# Swaps in a minibinder against 7,8-dihydroneopterin aldolase

Target, 7,8-dihydroneopterin aldolase from Cytophagales: MEHTIALEGMEFFAYHGYFKEEQKIGNKYGVDLIVATNFEKAALTDDLDGTINYMELYEIVKQRMAISTKLLEHIGQNIVDDIYKKWEKSTNEVSVTIKKFNPPIGGICTASSITIKQ

Starting binder, 67 residues: SDDDYEDIARDLIAKVRENGEANAPRTFLEVGKKFGLDLDYDLDSESDRISIRQYIGNAAELVRALQ

The target site includes a helical stretch from K20 to I25, where charged side chains sit beside a hydrophobic isoleucine, and a loop from N102 to C109 that is rich in proline and glycine. Nearby strands supply F13, Y15, N27 and K28. The binder meets this surface mainly through helix 3, with help from helices 1 and 2 and a loop.

All structures here are computed models of the complex, and all binding outcomes are predicted from them rather than measured. Each variant is built on and compared with the reference, the best design so far.

## 1. Q54→T

Swapping Q54 for threonine in binder helix 3 gives a comparable predicted binder, and the reference stands. Glutamine hydrogen-bonds to the target backbone at P103, I105, G106 and G107, and has a backbone hydrogen bond with N102. Threonine only rests against N102 and P104, and binder N58 also loses its bond to the N102 backbone. The contacts do not explain why these losses cost so little.

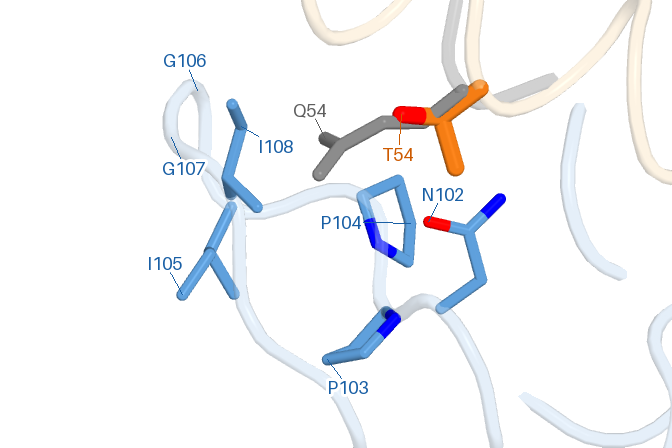
Q54→T beside the target loop from N102 to I108, with the old side chain gray, the new one orange and target residues blue. The close-ups each come from a single predicted structure, whose polar contacts are dashed; the text goes by what most predictions agree on, which may be fewer bonds.

## 2. Y55→F

With Y55→F, also in helix 3, predicted binding is about level, so tyrosine stays. Either ring lies against target E21, E22, I25 and P104, although the variant loses the bond from binder N58 to the target N102 backbone. The tyrosine hydroxyl appears dispensable.

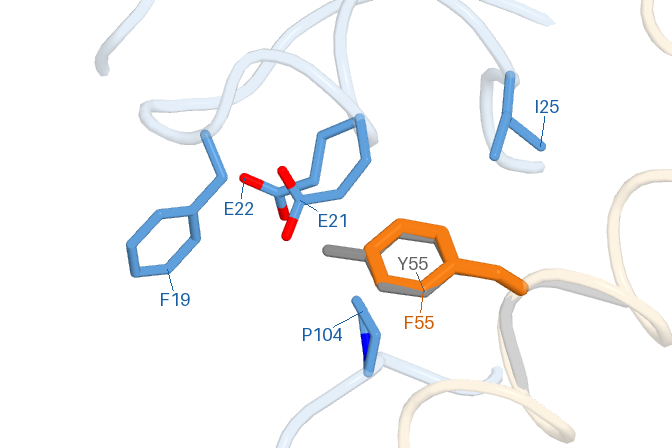
Y55→F among target F19, E21, E22, I25 and P104.

## 3. Q54→F

The Q54→F variant is a poorer predicted binder and is set aside. Where glutamine fits against the target loop, phenylalanine leaves the binder without a reliable placement. Since threonine is tolerated, the bulk of the ring is a likelier cause than the missing glutamine hydrogen bonds.

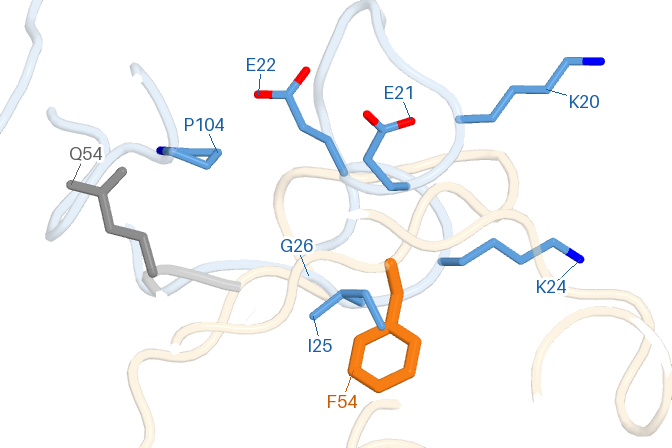
Q54→F laid onto the reference pose, with target E21, E22, I25 and P104 among the residues drawn.

## 4. L37→W

L37→W, in the loop after binder helix 2, makes a poorer predicted binder. Leucine, which is kept, sits against target K20, E21 and K24, whose side chains offer nonpolar stems below their charged tips. The variant's modeled complex is too uncertain to read, but the indole may be too large for this spot.

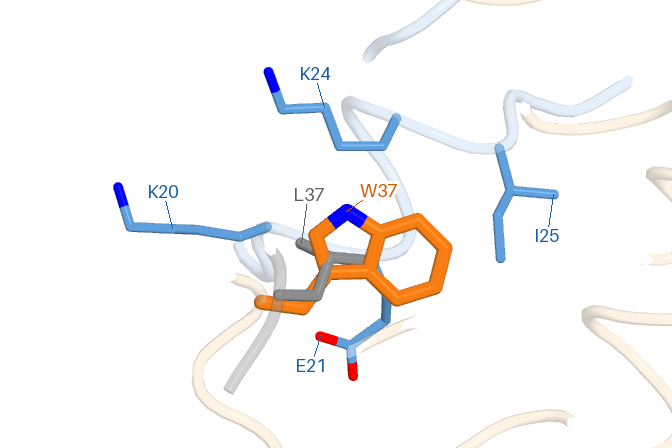
L37→W near target K20, E21, K24 and I25.

## 5. Y41→P

Proline in place of binder loop residue Y41 yields a poorer predicted binder, and the swap is dropped. Tyrosine both touches and hydrogen-bonds to target E21, whereas the variant has no dependable docking geometry. Proline cannot donate that bond and also restricts the backbone, and either effect could matter.

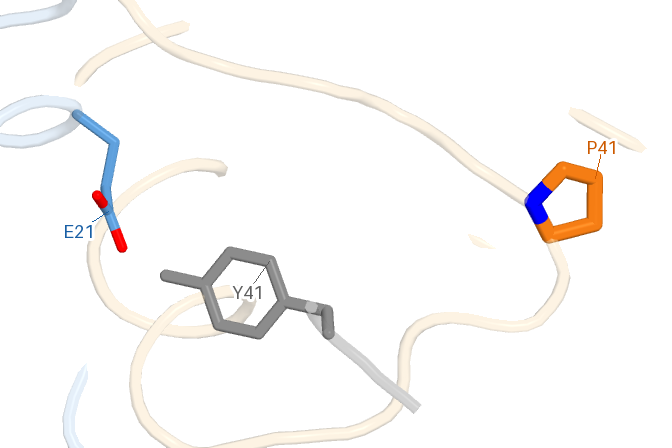
Y41→P overlaid on the reference pose, with target E21.

## 6. Y55→V

The swap Y55→V produces a poorer predicted binder, leaving the reference as it is. No trustworthy contacts can be assigned to valine. Tyrosine and phenylalanine both span from the target helix to P104, and a short, branched side chain probably cannot fill that space.

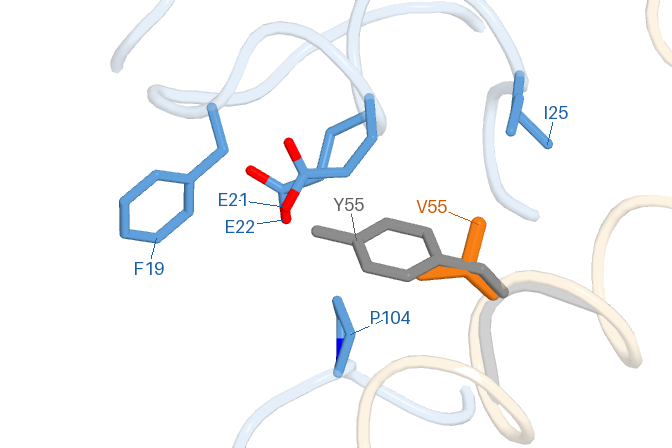
Y55→V with target F19, E21, E22, I25 and P104.

## 7. N58→L

Changing N58 to leucine in helix 3 results in a poorer predicted binder, so asparagine is retained. It touches target N27 and hydrogen-bonds to both the backbone and side chain of N102. How the variant sits is unclear. Leucine is similar in size but nonpolar, which suggests that the amide matters here.

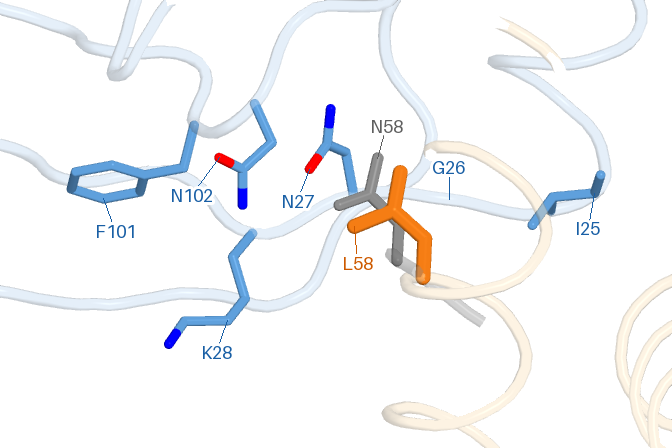
N58→L near target N27, K28, F101 and N102.

## 8. I50→L

I50→L, early in helix 3, is neither a better nor a poorer predicted binder and is not carried forward. Isoleucine covers target G106 and G107, while leucine reaches only G106. Either aliphatic shape seems adequate against this glycine backbone.

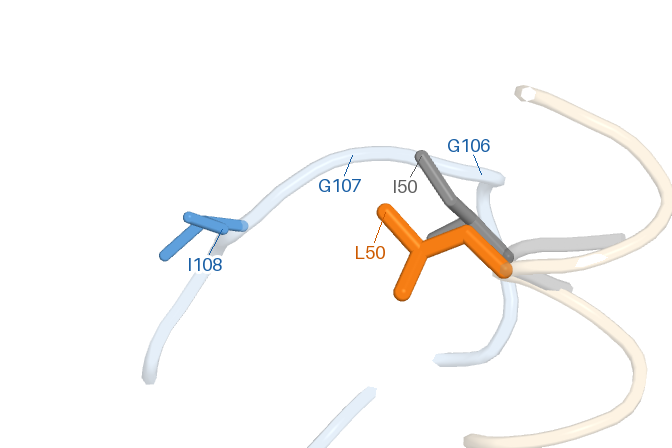
I50→L beside target G106, G107 and I108.

## 9. Y5→R

Y5→R in helix 1 gives a far better predicted binder, which becomes the reference. Arginine keeps tyrosine's contacts with target Y15 and K24 and adds a hydrogen bond to the Q23 backbone. Elsewhere, binder N58 settles against target N102, and binder E61 against target F13. Arginine plausibly suits the position because its long stem preserves packing while its tip reaches a backbone carbonyl.

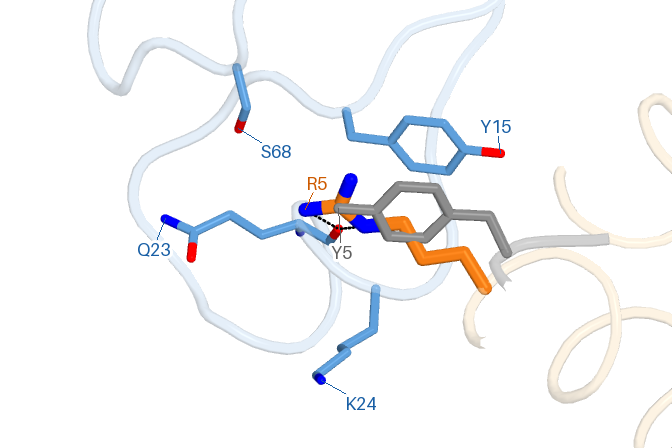
Y5→R with target Y15, Q23, K24 and S68.

## 10. S51→K

After S51→K in helix 3, predicted binding is essentially unchanged, and serine remains. Its hydrogen bond to the target G106 backbone gives way to lysine lying along I105 and G106. The new packing may offset the lost bond.

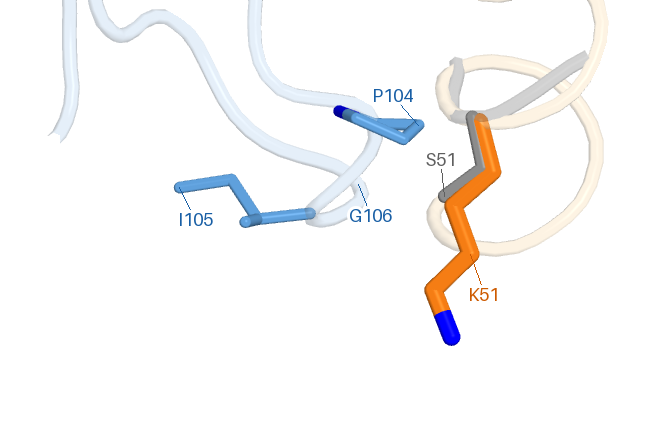
S51→K next to target P104, I105 and G106.

## 11. Y55→G

The variant carrying Y55→G is a far poorer predicted binder and is discarded. The ring that joins target E21, E22, I25 and P104 is gone, and no convincing bound arrangement emerges. Glycine probably leaves an even larger gap than valine, and its flexibility may also loosen helix 3.

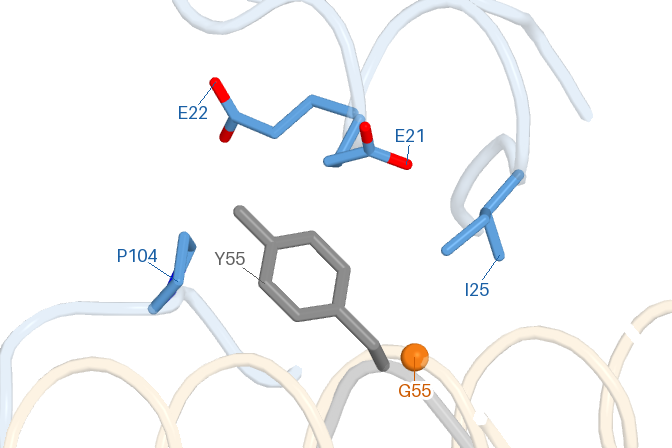
Y55→G facing target E21, E22, I25 and P104.

## 12. A14→R

A14→R in helix 1 leaves predicted binding about the same, so the reference holds. Neither alanine nor arginine makes lasting contact with the target. Added positive charge seems to offer little this far from the site.

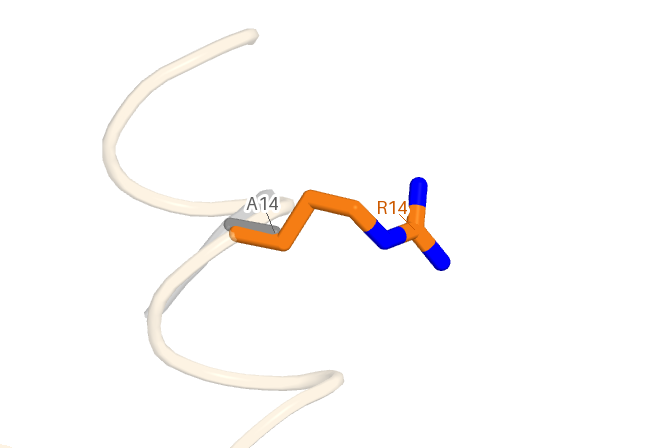
A14→R, with no target residue near enough to draw.

## 13. A65→R

With A65→R near the end of helix 3, the design is a far better predicted binder, and R65 joins R5 in the reference. Alanine has no consistent partner, whereas arginine forms a salt bridge with target E11 and lies against F13. Binder S1 also gains a backbone hydrogen bond with target K24, while binder E61 loses its salt bridge to target K28. Reaching both an acid and an aromatic ring apparently outweighs that loss.

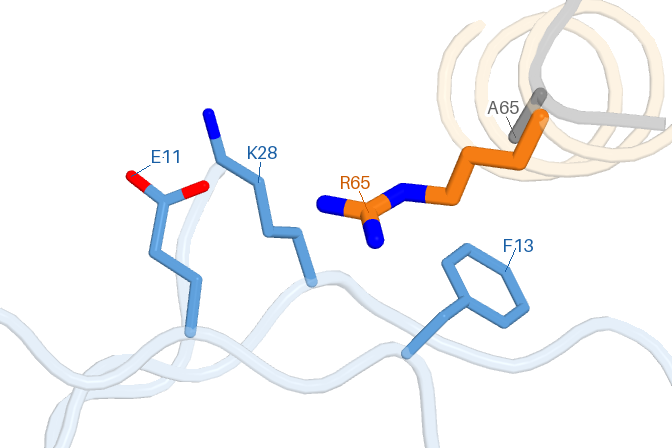
A65→R near target E11, F13 and K28.

## 14. E61→F

Replacing E61 in helix 3 with phenylalanine makes a poorer predicted binder, and glutamate is kept. Glutamate touches target F13, and the ring touches both F13 and K28. Binder F28, S47 and S51 also gain packing, against target I25, G106 and P104 respectively. However, binder Q54 loses its hydrogen bond to the G106 backbone, and N58 loses its bonds to N102. The added packing may not repay these polar losses, a reading consistent with N58→L.

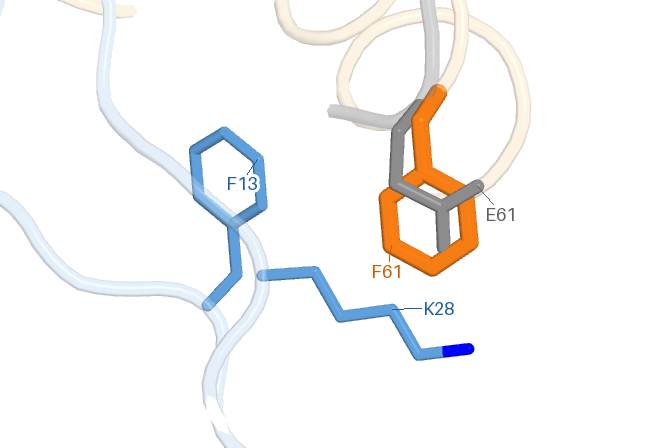
E61→F beside target F13 and K28.

## 15. G32→M

G32→M in helix 2 is a better predicted binder and takes over as the reference. Glycine makes no stable contact, while methionine reaches target E21 and I25. Binder F28 and A59 also close in on I25. The gain likely comes from enclosing this hydrophobic residue more fully, and replacing glycine may steady the helix too.

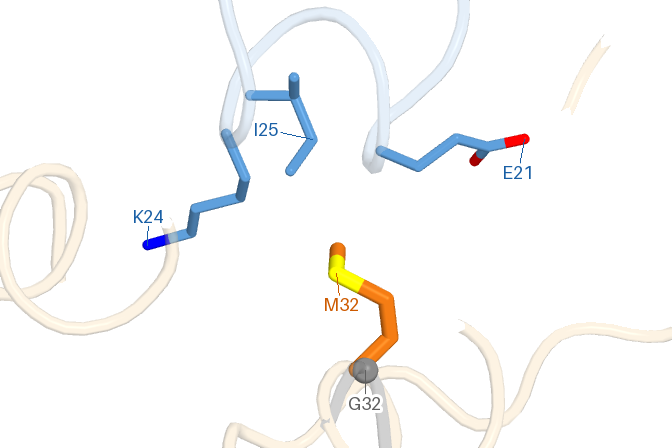
G32→M with target E21, K24 and I25.

## 16. L37→Y

The loop swap L37→Y gives a poorer predicted binder and is not adopted. Like leucine, tyrosine contacts target K20 and K24, and it adds a hydrogen bond to K24. But binder M32 loses touch with target I25, and binder R5 ends up near the similarly charged K24. Together with the tryptophan result, this suggests that a large aromatic here disturbs the surrounding fit.

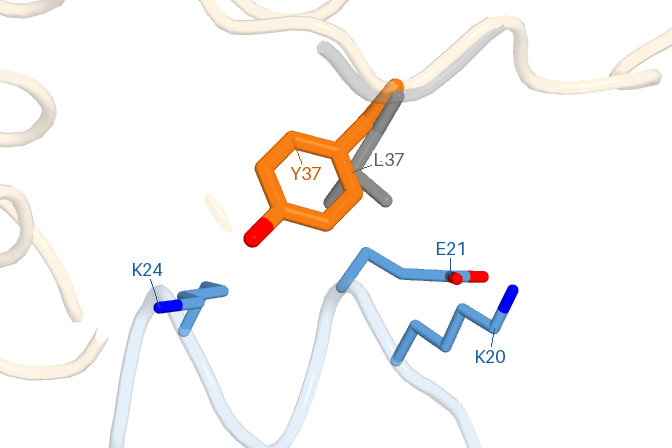
L37→Y near target K20, E21 and K24.

## 17. L39→K

With L39→K in the same loop, the variant is a poorer predicted binder, so leucine stays. Both side chains touch target E21, but lysine forms no salt bridge with it. Binder M32 and Y41 stop packing against E21, and binder A59 loses contact with target I25. Leucine appears to support the neighboring side chains in a way that lysine does not.

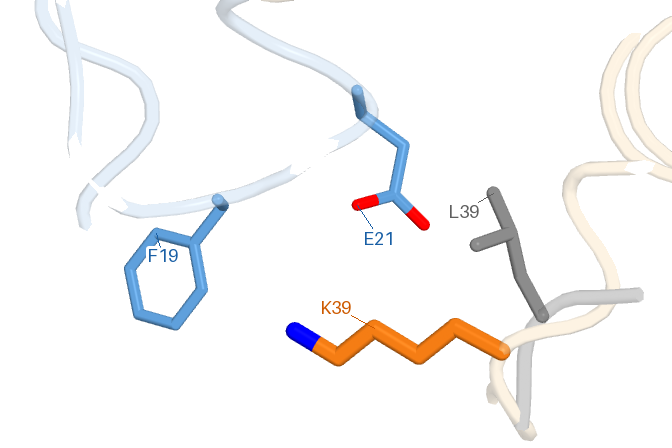
L39→K beside target F19 and E21.

## The overall best design and what the target favors

The top-ranked design combines Y5→R, G32→M and A65→R, and is a far better predicted binder than the start, with a confidently modeled interface.

Final sequence: SDDDREDIARDLIAKVRENGEANAPRTFLEVMKKFGLDLDYDLDSESDRISIRQYIGNAAELVRRLQ

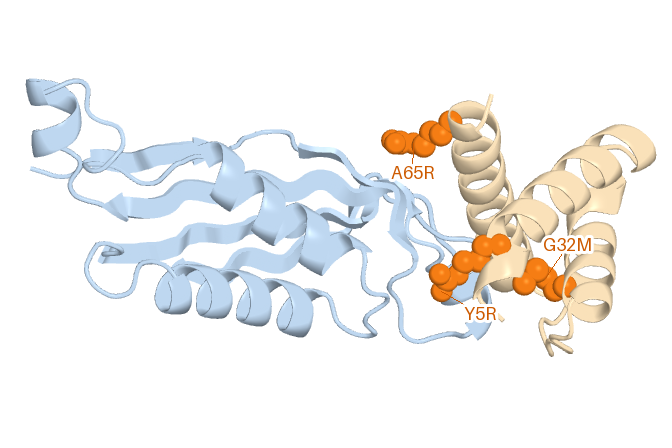
The whole final complex, with the target pale blue, the binder pale orange and the side chains from Y5→R, G32→M and A65→R as orange spheres.

The predictions favor arginine where it has specific partners: at binder position 5, against target Y15, K24 and the Q23 backbone, and at 65, against target E11 and F13. Around target E21 and I25, they favor an aromatic ring at binder 55 and methionine at 32, supported by leucines at 37 and 39 and a hydrogen-bonding tyrosine at 41. Along the target loop, they favor asparagine at binder 58, while accepting glutamine or threonine at 54, isoleucine or leucine at 50, and serine or lysine at 51.

In the binder, the models disfavor small residues at 55, large aromatics at 37, phenylalanine at 54 or 61, leucine at 58, proline at 41 and lysine at 39. An added contact or a complementary charge is not enough to improve predicted binding, and each has to be weighed against the packing and hydrogen bonds lost around it.